# Shaping a nanobody against Arabidopsis DWA2

The target, WD repeat-containing protein DWA2 from Arabidopsis thaliana: MQGGSSGIGYGLKYQARCISDVKADRDHTSFLTGTLSLKEENEVHLLRLSSGGSELLCEGLFSHPNEIWDLASSPFDQRIFSTVFSTGDSYGAAIWQIPEPYGQSNSSTLECVASLDAHVGKINCVLWCPSGNSDKLISMDEQNLVFWSLDSSKKSAEVLSKESAGMRHSLSGGAWNPHDVNSVAATSESSIQFWDLRTMKKNNSIERAHVRNVDYNLKREHILVSADDESGIHLWDLRKTKFPVQELPGHTHWTWAVRCNPEYEELILSVGTDSAVNLWFASASSEHKTSESPVEASRQRVNPLLNSYTDYEDSVYGLAWSSREPWIFASLSYDGRVVIESVKPFLPRR

The starting nanobody: QLQLVESGGGLVQAGGSLRLSCTASGRTYAMGWFRQGPGKEREFVAWISGSGGSTYYADSVKGRFTISRDNAKNTLYLQMNSLKSEDTAVYYCAAEGWSYGLDSWGKGTRVTVSS

Modelled complex:
């Protein structure tokens, strides 16, 4: 087509909300995504970016009996992933295995490795331990966190501990600290809560309404990014959480998700219900940038928005960087459109 | 707690039209309508994305029903044209809550289509 370049597209035939980088795929840049059809049976798609980077190929197509609200690939095994899904009037979660041979089947049946069934309430997220080569998971409902040990060979998941988050907070998701496997951030309607998995107690919190999503910076040990429905995107230095260290405008409607780049510590992506993906340059650092003078801060202000991708027909909910090719990201809009983009033009010179 | 209140139901002759409304007490994302006819299970009718950019319909109502929303008023609409006796049901508004899933349901509004 003439004019400007656009990303590589792939169409799911149904509504969709979730996409995950397959971090454990060391051979290809791959993503898992799932559908949210209220009318039809649902599907999981395994997508691979072609060697030339010119198209997105479906390498696996699997039936899933329920509407998929969230999906996460295991960081240690490319065949293992979790889904959060509806079960009629409730919501559950399960761990699935993609059958062998990986990446060559489009009609195979997924094997259920485990059901995460220690919840009374509706499960809304599953978090994988990001390091330590462990089969550890957190699952959350609105009231409780459950810490699990997964044994893929026995096809079982064992509850290690379970704890209530308290009555005044409805948990909605979170992120596992990649710099401290004993620490998890949990989001709620009223706060970001920081949990110590050794004690299953809250150590700290940031009071902030309607936090939708959080992500840890992989290079800046103490930096957390948050998105909320009210005031956009905030960067936090977890050593001093009274005020954010930087604020980004977010979107012209609700900011749904934020993702720190796995290699380029200043790059942050966000997606929103304004049908946009925004790429940000975040200059705040975990290092000793101690100038707090209003004049110096004013002089250092630069428009933090590097690019806005707006060629979408509906809200963008899904967002994942590629860990294998960290200048590549995937986005997913509600109408089932997956778009792959490269941010190479915006990379810092090094 | 999100609350959904339906209105606009009533008695109408076959071939007629009705417009249902659903007002939400707070933040909503994707929303839609389900219905439950006499002696039947609740079934999907229509669905609209949070932005209003995408709409979806059950085959039985395509071309006759139109879903829309006014986000400034937190209100969802269902325009029902060319009504048939099989459209007789209690119509429920449903919304995605702040967390994932269909967390909120209205009490329903009754639509009766007489021949």
């Amino acid at each position: 087509m003439q004019g400007g370049s656009s990303g590589i597209g792939y169409g799911l035939k149904y509504q969709a909300r979730c996409i995950s980088d397959v971090k454990a795929d060391r051979d290809h840049t791959s993503f898992l995504t799932g559908t949210l059809s209220l009318k039809e049976e649902n599907e999981v798609h395994l997508l691979r970016l072609s060697s030339g980077g010119s198209e997105l190929l479906c390498e696996g197509l699997f039936s899933h009996p329920n509407e998929i609200w969230d999906l996460a690939s295991s960081p240690f095994d490319q065949r293992i992933f979790s889904t959060v899904f509806s079960t009629g009037d409730s919501y559950g979660a399960a761990i699935w295995q993609i059958p062998e041979p990986y990446g060559q089947s489009n009609s195979s049946t997924l094997e259920c490795v485990a059901s995460l069934d220690a919840h009374v309430g509706k499960i809304n997220c599953v978090l994988w331990c990001p390091s330590g080569n462990s089969d550890k998971l957190i699952s959350m409902d609105e009231q409780n966190l459950v810490f699990w040990s997964l044994d893929s060979s026995k096809k079982s998941a064992e509850v290690l501990s379970k704890e209530s988050a308290g009555m005044r907070h409805s948990l909605s998701g979170g992120a596992w600290n990649p710099h401290d496997v004993n620490s998890v951030a949990a989001t709620s309607e009223s706060s970001i809560q920081f949990w110590d998995l050794r004690t299953m107690k809250k150590n700290n919190s940031i009071e902030r309404a309607h936090v939708r999503n959080v992500d840890y910076n992989l290079k800046r040990e103490h930096i957390l990014v948050s998105a909320d429905d009210e005031s956009g995107i905030h960067l936090w230095d977890l050593r001093k959480t009274k005020f954010p260290v930087q604020e980004l405008p977010g979107h012209t409607h609700w900011t749904w998700a934020v993702r720190c780049n796995p290699e380029y510590e200043e790059l942050i992506l966000s997606v929103g219900t304004d049908s946009a993906v925004n790429l940000w340059f975040a200059s705040a650092s975990s290092e000793h940038k101690t100038s707090e003078s209003p004049v110096e801060a004013s002089r250092q202000r630069v428009n933090p928005l590097l690019n806005s991708y707006t060629d979408y027909e509906d809200s963008v909910y899904g967002l994942a960087w590629s860990s294998r090719e960290p200048w590549i990201f995937a986005s997913l809009s509600y109408d089932g459109r997956v778009v792959i983009e490269s941010v190479k033009p915006f990379l810092p010179r090094r | 707690q999100l609350q959904l209140v339906e209105s606009g139901g009533g008695l109408v002759q076959a071939g007629g039209s009705l417009r249902l409304s659903c007002t939400a007490s707070g933040r909503t994302y994707a929303m839609g309508w389900f219905r439950q006819g006499p002696g039947k299970e609740r079934e999907f009718v229509a669905w609209i994305s949070g932005s209003g950019g995408s709409t979806y319909y059950a085959d039985s109502v395509k071309g006759r029903f139109t879903i829309s929303r006014d986000n400034a008023k937190n209100t969802l609409y269902l325009q029902m044209n060319s009504l048939k006796s099989e459209d007789t049901a209690v119509y429920y508004c449903a919304a995605e809550g702040w967390s994932y899933g269909l967390d909120s349901w209205g009490k329903g509004t009754r639509v009766t289509v007489s021949s």

The site on DWA2 spans strands and loops, mixing aromatic residues (Trp69, Trp254, Tyr317, Tyr334) with basic ones (Arg17, Lys122, Arg212) and acidic ones (Glu142, Asp229, Asp314). Numbering is sequential along each chain, with no antibody scheme.

Every structure and every effect on binding here is computed, and none is measured. Swaps are always in the binder, and each variant is compared with the reference, the best design so far.

## 1. What does p.Ala30Glu + p.Trp47Ser + p.Leu102Tyr do?

The starting nanobody has no reliable placement on DWA2, so the old residues have no assignable partners. The predicted effect is neutral. The variant cannot be placed reliably either, and the start remains the reference.

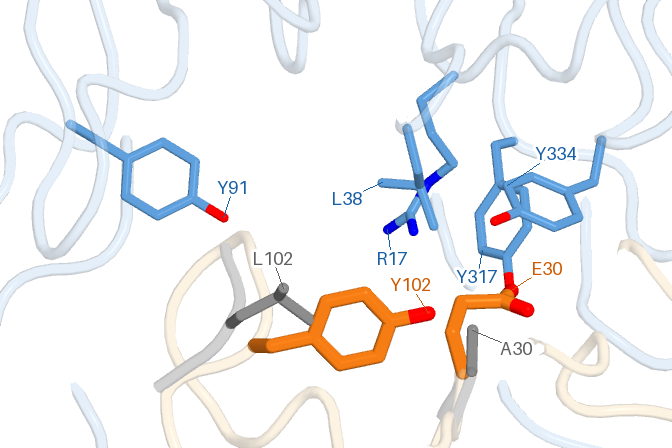
Swaps p.Leu102Tyr and p.Ala30Glu, with old side chains gray, new ones orange, and target residues including Arg17, Tyr91 and Tyr334 blue. The close-ups each come from a single predicted structure, whose polar contacts are dashed; the text goes by what most predictions agree on, which may be fewer bonds.

## 2. How does p.Thr28Ile + p.Ala30Asp + p.Trp47Ser fare?

Again, what the old residues touch is unknown. This time the predicted effect is negative, and the swaps are dropped. With the placement still uncertain, no contact explains the decline.

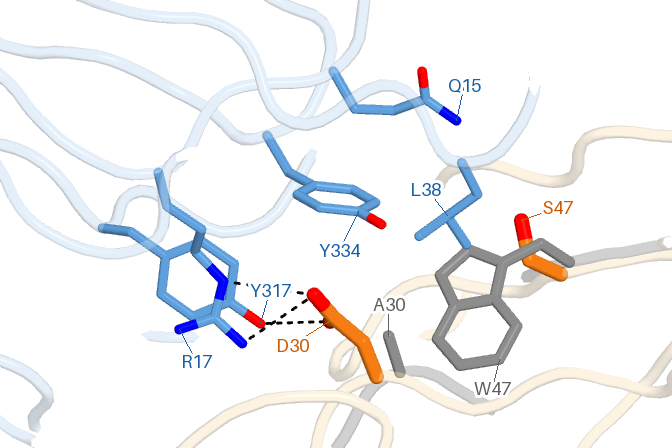
Swaps p.Ala30Asp and p.Trp47Ser with target Arg17, Leu38, Tyr317 and Tyr334.

## 3. What comes of p.Ala30Asp + p.Trp47Ser + p.Gly50Pro?

None of the three starting residues has a known partner. The predicted effect is positive, and this variant becomes the reference.

Binder Asp30 forms a salt bridge with target Arg17 and hydrogen bonds to Tyr317 and Tyr334. Binder Pro50 rests against target Trp254, Thr273 and Tyr317, while Ser47 makes no lasting contact. Proline may help by stiffening the backbone and offering a ring to aromatic neighbours. However, variant 2 also differs at position 28, so proline's share is not isolated.

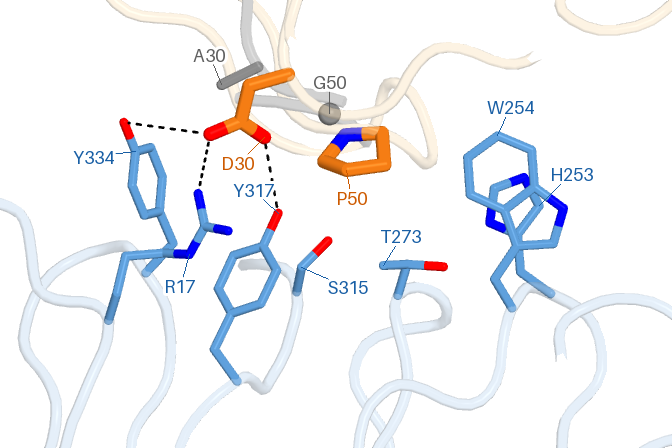
Swaps p.Ala30Asp and p.Gly50Pro with target Arg17, Trp254, Thr273, Tyr317 and Tyr334.

## 4. What follows from p.Asp30Glu + p.Ala95Arg?

Binder Asp30 engages target Arg17, Tyr317 and Tyr334, whereas Ala95 has no steady partner. The prediction is essentially unchanged, so the reference stays.

The longer Glu30 keeps both target tyrosines as partners but loses the salt bridge and one hydrogen bond. Binder Arg95 finds no partner. A new hydrogen bond from binder Arg27 to target His210 may offset the losses.

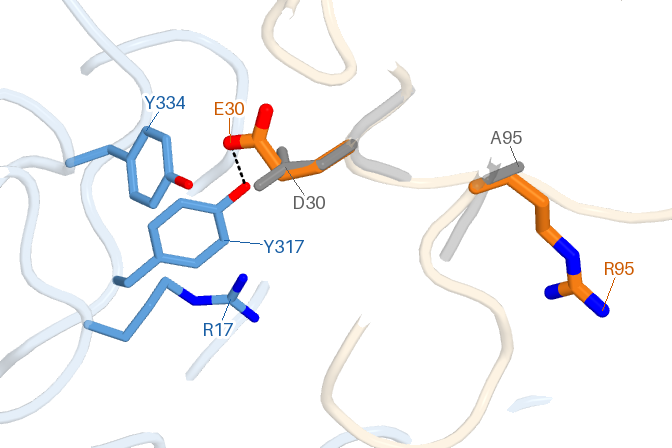
Swaps p.Asp30Glu and p.Ala95Arg with target Arg17, Tyr317 and Tyr334.

## 5. What happens with p.Glu96Ser?

Binder Glu96 forms a salt bridge with target Arg17. The swap comes out neutral in the prediction and is not kept.

Ser96 loses that pairing, and binder Ser99 and Tyr100 let go of target Glu142 and Asn124. Meanwhile, binder Gln1, Asp30 and Arg42 pick up target Glu142, Trp69 and Asp89, respectively. The bridge seems dispensable here, perhaps because other contacts compensate.

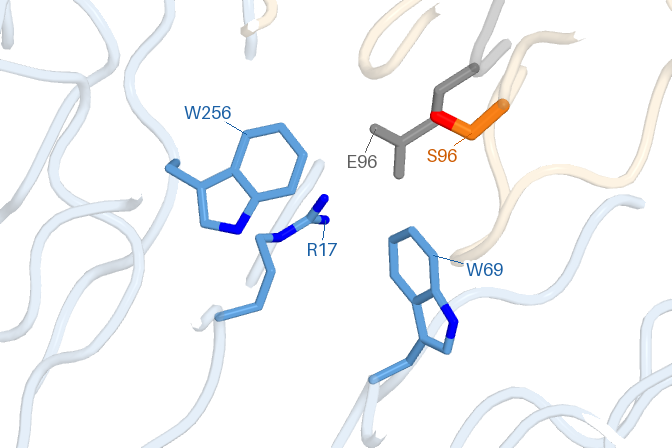
Swap p.Glu96Ser with target Arg17, Trp69 and Trp256.

## 6. How does p.Asp30Glu + p.Ala95Thr + p.Ser104Tyr compare?

Of the old residues, only Asp30 steadily touches the target, at Arg17, Tyr317 and Tyr334. The predicted effect is strongly positive, and all three swaps enter the reference.

The contacts do not explain the gain. Binder Glu30 still meets both tyrosines, but loses the salt bridge and lies near target Asp314, a like charge. Binder Thr95 and Tyr104 have no stable partners, and Tyr29 leaves target Arg212. An indirect effect on loop shape is possible, though no single swap can be credited.

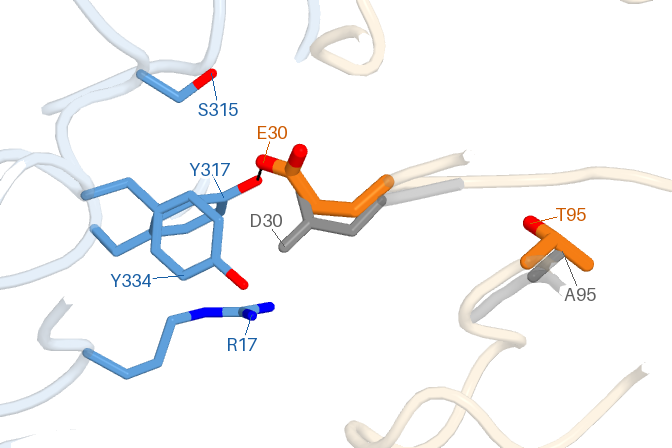
Swaps p.Asp30Glu and p.Ala95Thr with target Arg17, Ser315, Tyr317 and Tyr334.

## 7. What is the effect of p.Trp98His + p.Gly101Leu?

Binder Trp98 nestles among target Ser170, Ser172, Ser188, Glu189, His210, Val211 and Arg212, with hydrogen bonds to Ser170 and Arg212. Binder Gly101 only grazes target Trp69, Tyr91 and Lys122.

A strongly negative effect is predicted, and the reference stands. The nanobody no longer has a dependable placement. Histidine may be too small to fill the tryptophan's space, leucine may crowd a spot suited to glycine, or both.

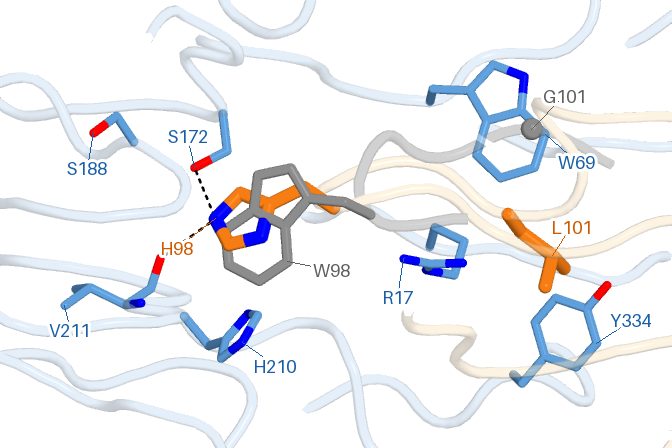
Swaps p.Trp98His and p.Gly101Leu with target Trp69, Ser172, Ser188, His210 and Val211.

## 8. Where does p.Gly32Ala + p.Thr95Ala lead?

Neither Gly32 nor Thr95 holds a contact with DWA2. The predicted effect is probably negative, and the variant is set aside. Neither alanine engages the target, and binder Tyr29 regains target Arg212, so any cost may arise within the nanobody's own fold.

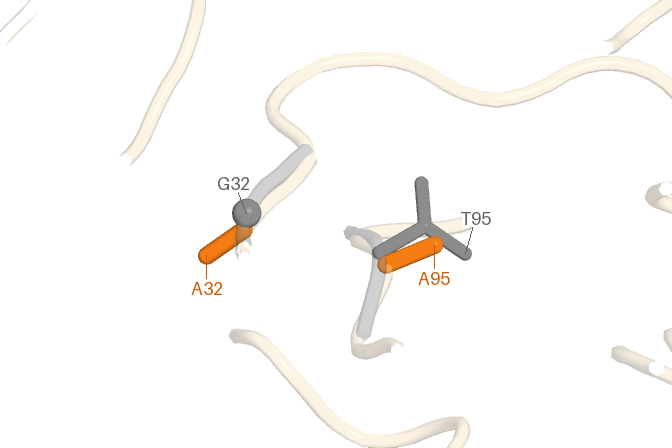
Swaps p.Gly32Ala and p.Thr95Ala, with no target residue near enough to draw.

## 9. What does p.Thr28Ser + p.Thr95Ala do?

Binder Thr28 brushes target Trp254, and Thr95 has no steady partner. The effect is positive in the prediction, making this the new reference.

Ser28 touches just as lightly, and Ala95 stays out of contact. Elsewhere, binder Arg27 and Tyr29 settle against target Asp229 and Arg212, and target Asn124 trades packing with binder Tyr100 for a hydrogen bond from Ser99. Removing a methyl group at 28 may help its neighbours fit, although the Tyr29 contact also appears in variant 8, which shares Ala95.

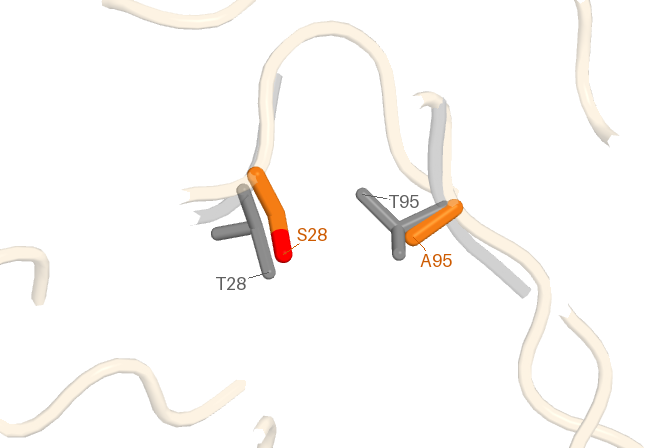
Swaps p.Thr28Ser and p.Thr95Ala, with no target residue within drawing range.

## 10. How does p.Ser28Thr + p.Leu102Tyr + p.Tyr104Ser fare?

Binder Ser28 skims target Trp254, while Leu102 and Tyr104 make no lasting contact. The predicted effect is large and negative, so nothing carries forward.

Thr28 keeps the light touch, and Tyr102 just reaches target Leu38 and Tyr91, which hardly explains the drop. Binder Tyr104 arrives with one large gain and leaves with one large loss, suggesting an indirect role, but other swaps accompany it both times.

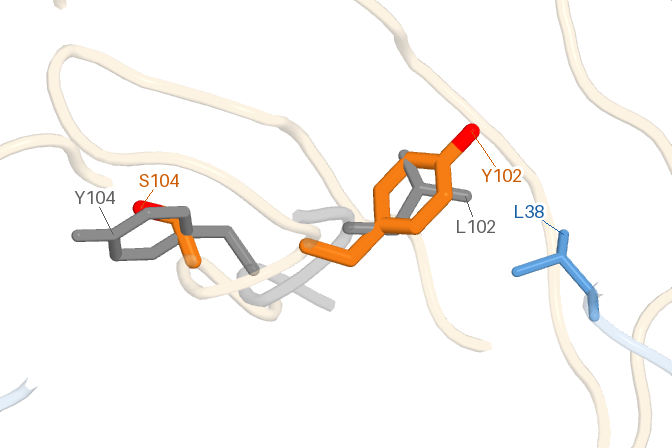
Swaps p.Leu102Tyr and p.Tyr104Ser with target Leu38.

## 11. What comes of p.Ser28Thr + p.Ser49Asn + p.Leu102Phe?

Binder Ser28 lightly meets target Trp254, Ser49 grazes target Asp314 and Ser315, and Leu102 has no regular partner. The prediction is negative, and the reference holds.

Asn49 hydrogen bonds to both of those neighbours, Phe102 brushes target Tyr334, and binder Tyr100 adds packing with target Ile123 and Asn124. However, binder Arg27 and Tyr29 lose their packing against target Asp229 and Arg212, which may outweigh the additions.

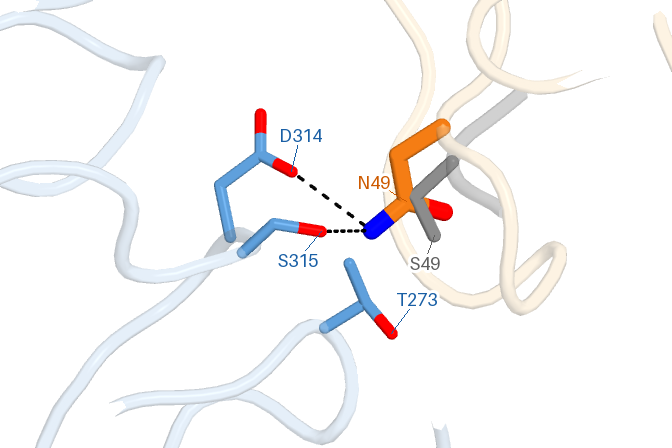
Swap p.Ser49Asn with target Thr273, Asp314 and Ser315.

## 12. What happens with p.Ser28Thr + p.Ser49Asn + p.Gly52Ser?

The two old serines have the same faint contacts, and Gly52 has no steady one. A negative effect is predicted, leaving the reference in place.

Asn49 hydrogen bonds to target Asp314 and Ser315, and Ser52 to Asp314. Binder Phe44 and Ser51 gain packing, and Glu30 is no longer close to target Asp314. Yet binder Arg27 stops resting on target Asp229 and Trp254, possibly the costlier change.

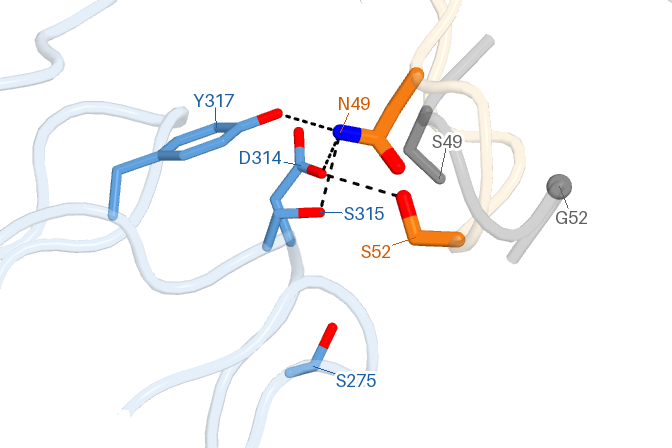
Swaps p.Ser49Asn and p.Gly52Ser with target Ser275, Asp314, Ser315 and Tyr317.

## 13. How does p.Ser28Thr + p.Ser49Asn + p.Ser99Asn compare?

Binder Ser99 hydrogen bonds to target Asn124 and Glu142, while Ser28 and Ser49 only skim the surface. The predicted effect is slightly negative, and the swaps are not kept.

Asn99 retains both bonds, adds packing and reaches target Ser170. Asn49 again bonds to target Asp314 and Ser315. These gains do not explain the dip, though new polar contacts may fail to repay the cost of shedding water.

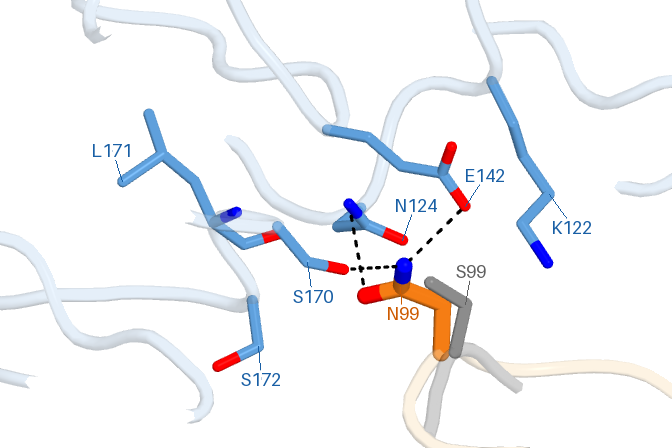
Swap p.Ser99Asn with target Asn124, Glu142 and Ser170.

## 14. What follows from p.Ser28Thr + p.Ser49Asn + p.Ala95Thr?

The old serines graze target Trp254, Asp314 and Ser315, and Ala95 has no firm contact. The effect is probably negative in the prediction, so the reference stays.

Asn49 makes its two usual hydrogen bonds, neither threonine adds a contact, and binder Arg27 loses its packing against target Asp229. Since Asn49 always comes with Thr28, their effects cannot be separated.

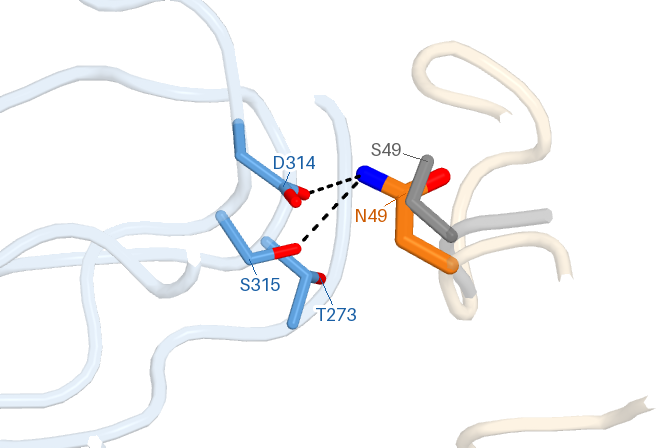
Swap p.Ser49Asn beside target Thr273, Asp314 and Ser315.

## Which design comes out best?

Variant 9 does, with a strongly positive predicted effect over the start and a confidently modelled interface. It carries p.Thr28Ser + p.Ala30Glu + p.Trp47Ser + p.Gly50Pro + p.Ser104Tyr.

Its sequence: QLQLVESGGGLVQAGGSLRLSCTASGRSYEMGWFRQGPGKEREFVASISPSGGSTYYADSVKGRFTISRDNAKNTLYLQMNSLKSEDTAVYYCAAEGWSYGLDYWGKGTRVTVSS

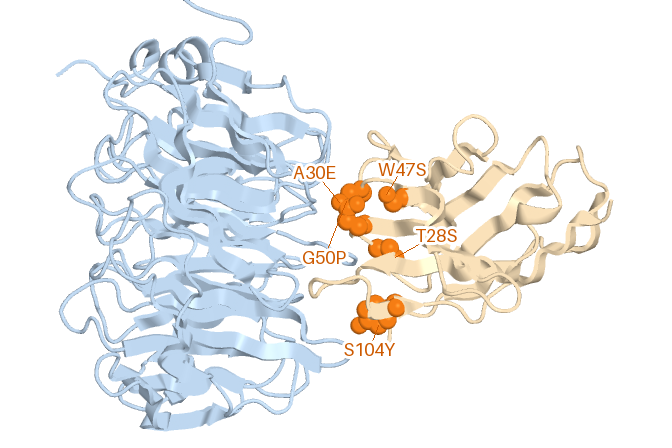
The final complex, with the target pale blue, the binder pale orange and side chains that differ from the start as orange spheres.

## What does DWA2 want from a binder?

In the binder's first loop, the predictions favor a design with a positive Arg27 against target Asp229 and Glu230, and an aromatic Tyr29 against Arg212, Trp254 and Trp256. An acid at binder position 30 meets target Tyr317 and Tyr334. Around the second loop, a compact Pro50 lies on target Trp254 and Thr273, and binder Tyr56 hydrogen bonds to target Asp314.

In the third loop, the favored design fits a large aromatic Trp98 among target Ser172, His210 and Arg212, and a small polar Ser99 by Asn124 and Glu142. Binder Tyr100 covers target Trp69, Val84 and Lys122, and binder Asp103 pairs with that lysine. Several of these roles rest on modelled contacts alone.

The predictions also favor keeping binder Ser28 and Tyr104, despite their scant contact and never being tested alone. They argue against shrinking Trp98 while enlarging Gly101, and against combining Thr28 with Asn49. Extra hydrogen bonds around target Asp314 are not enough to improve predicted binding.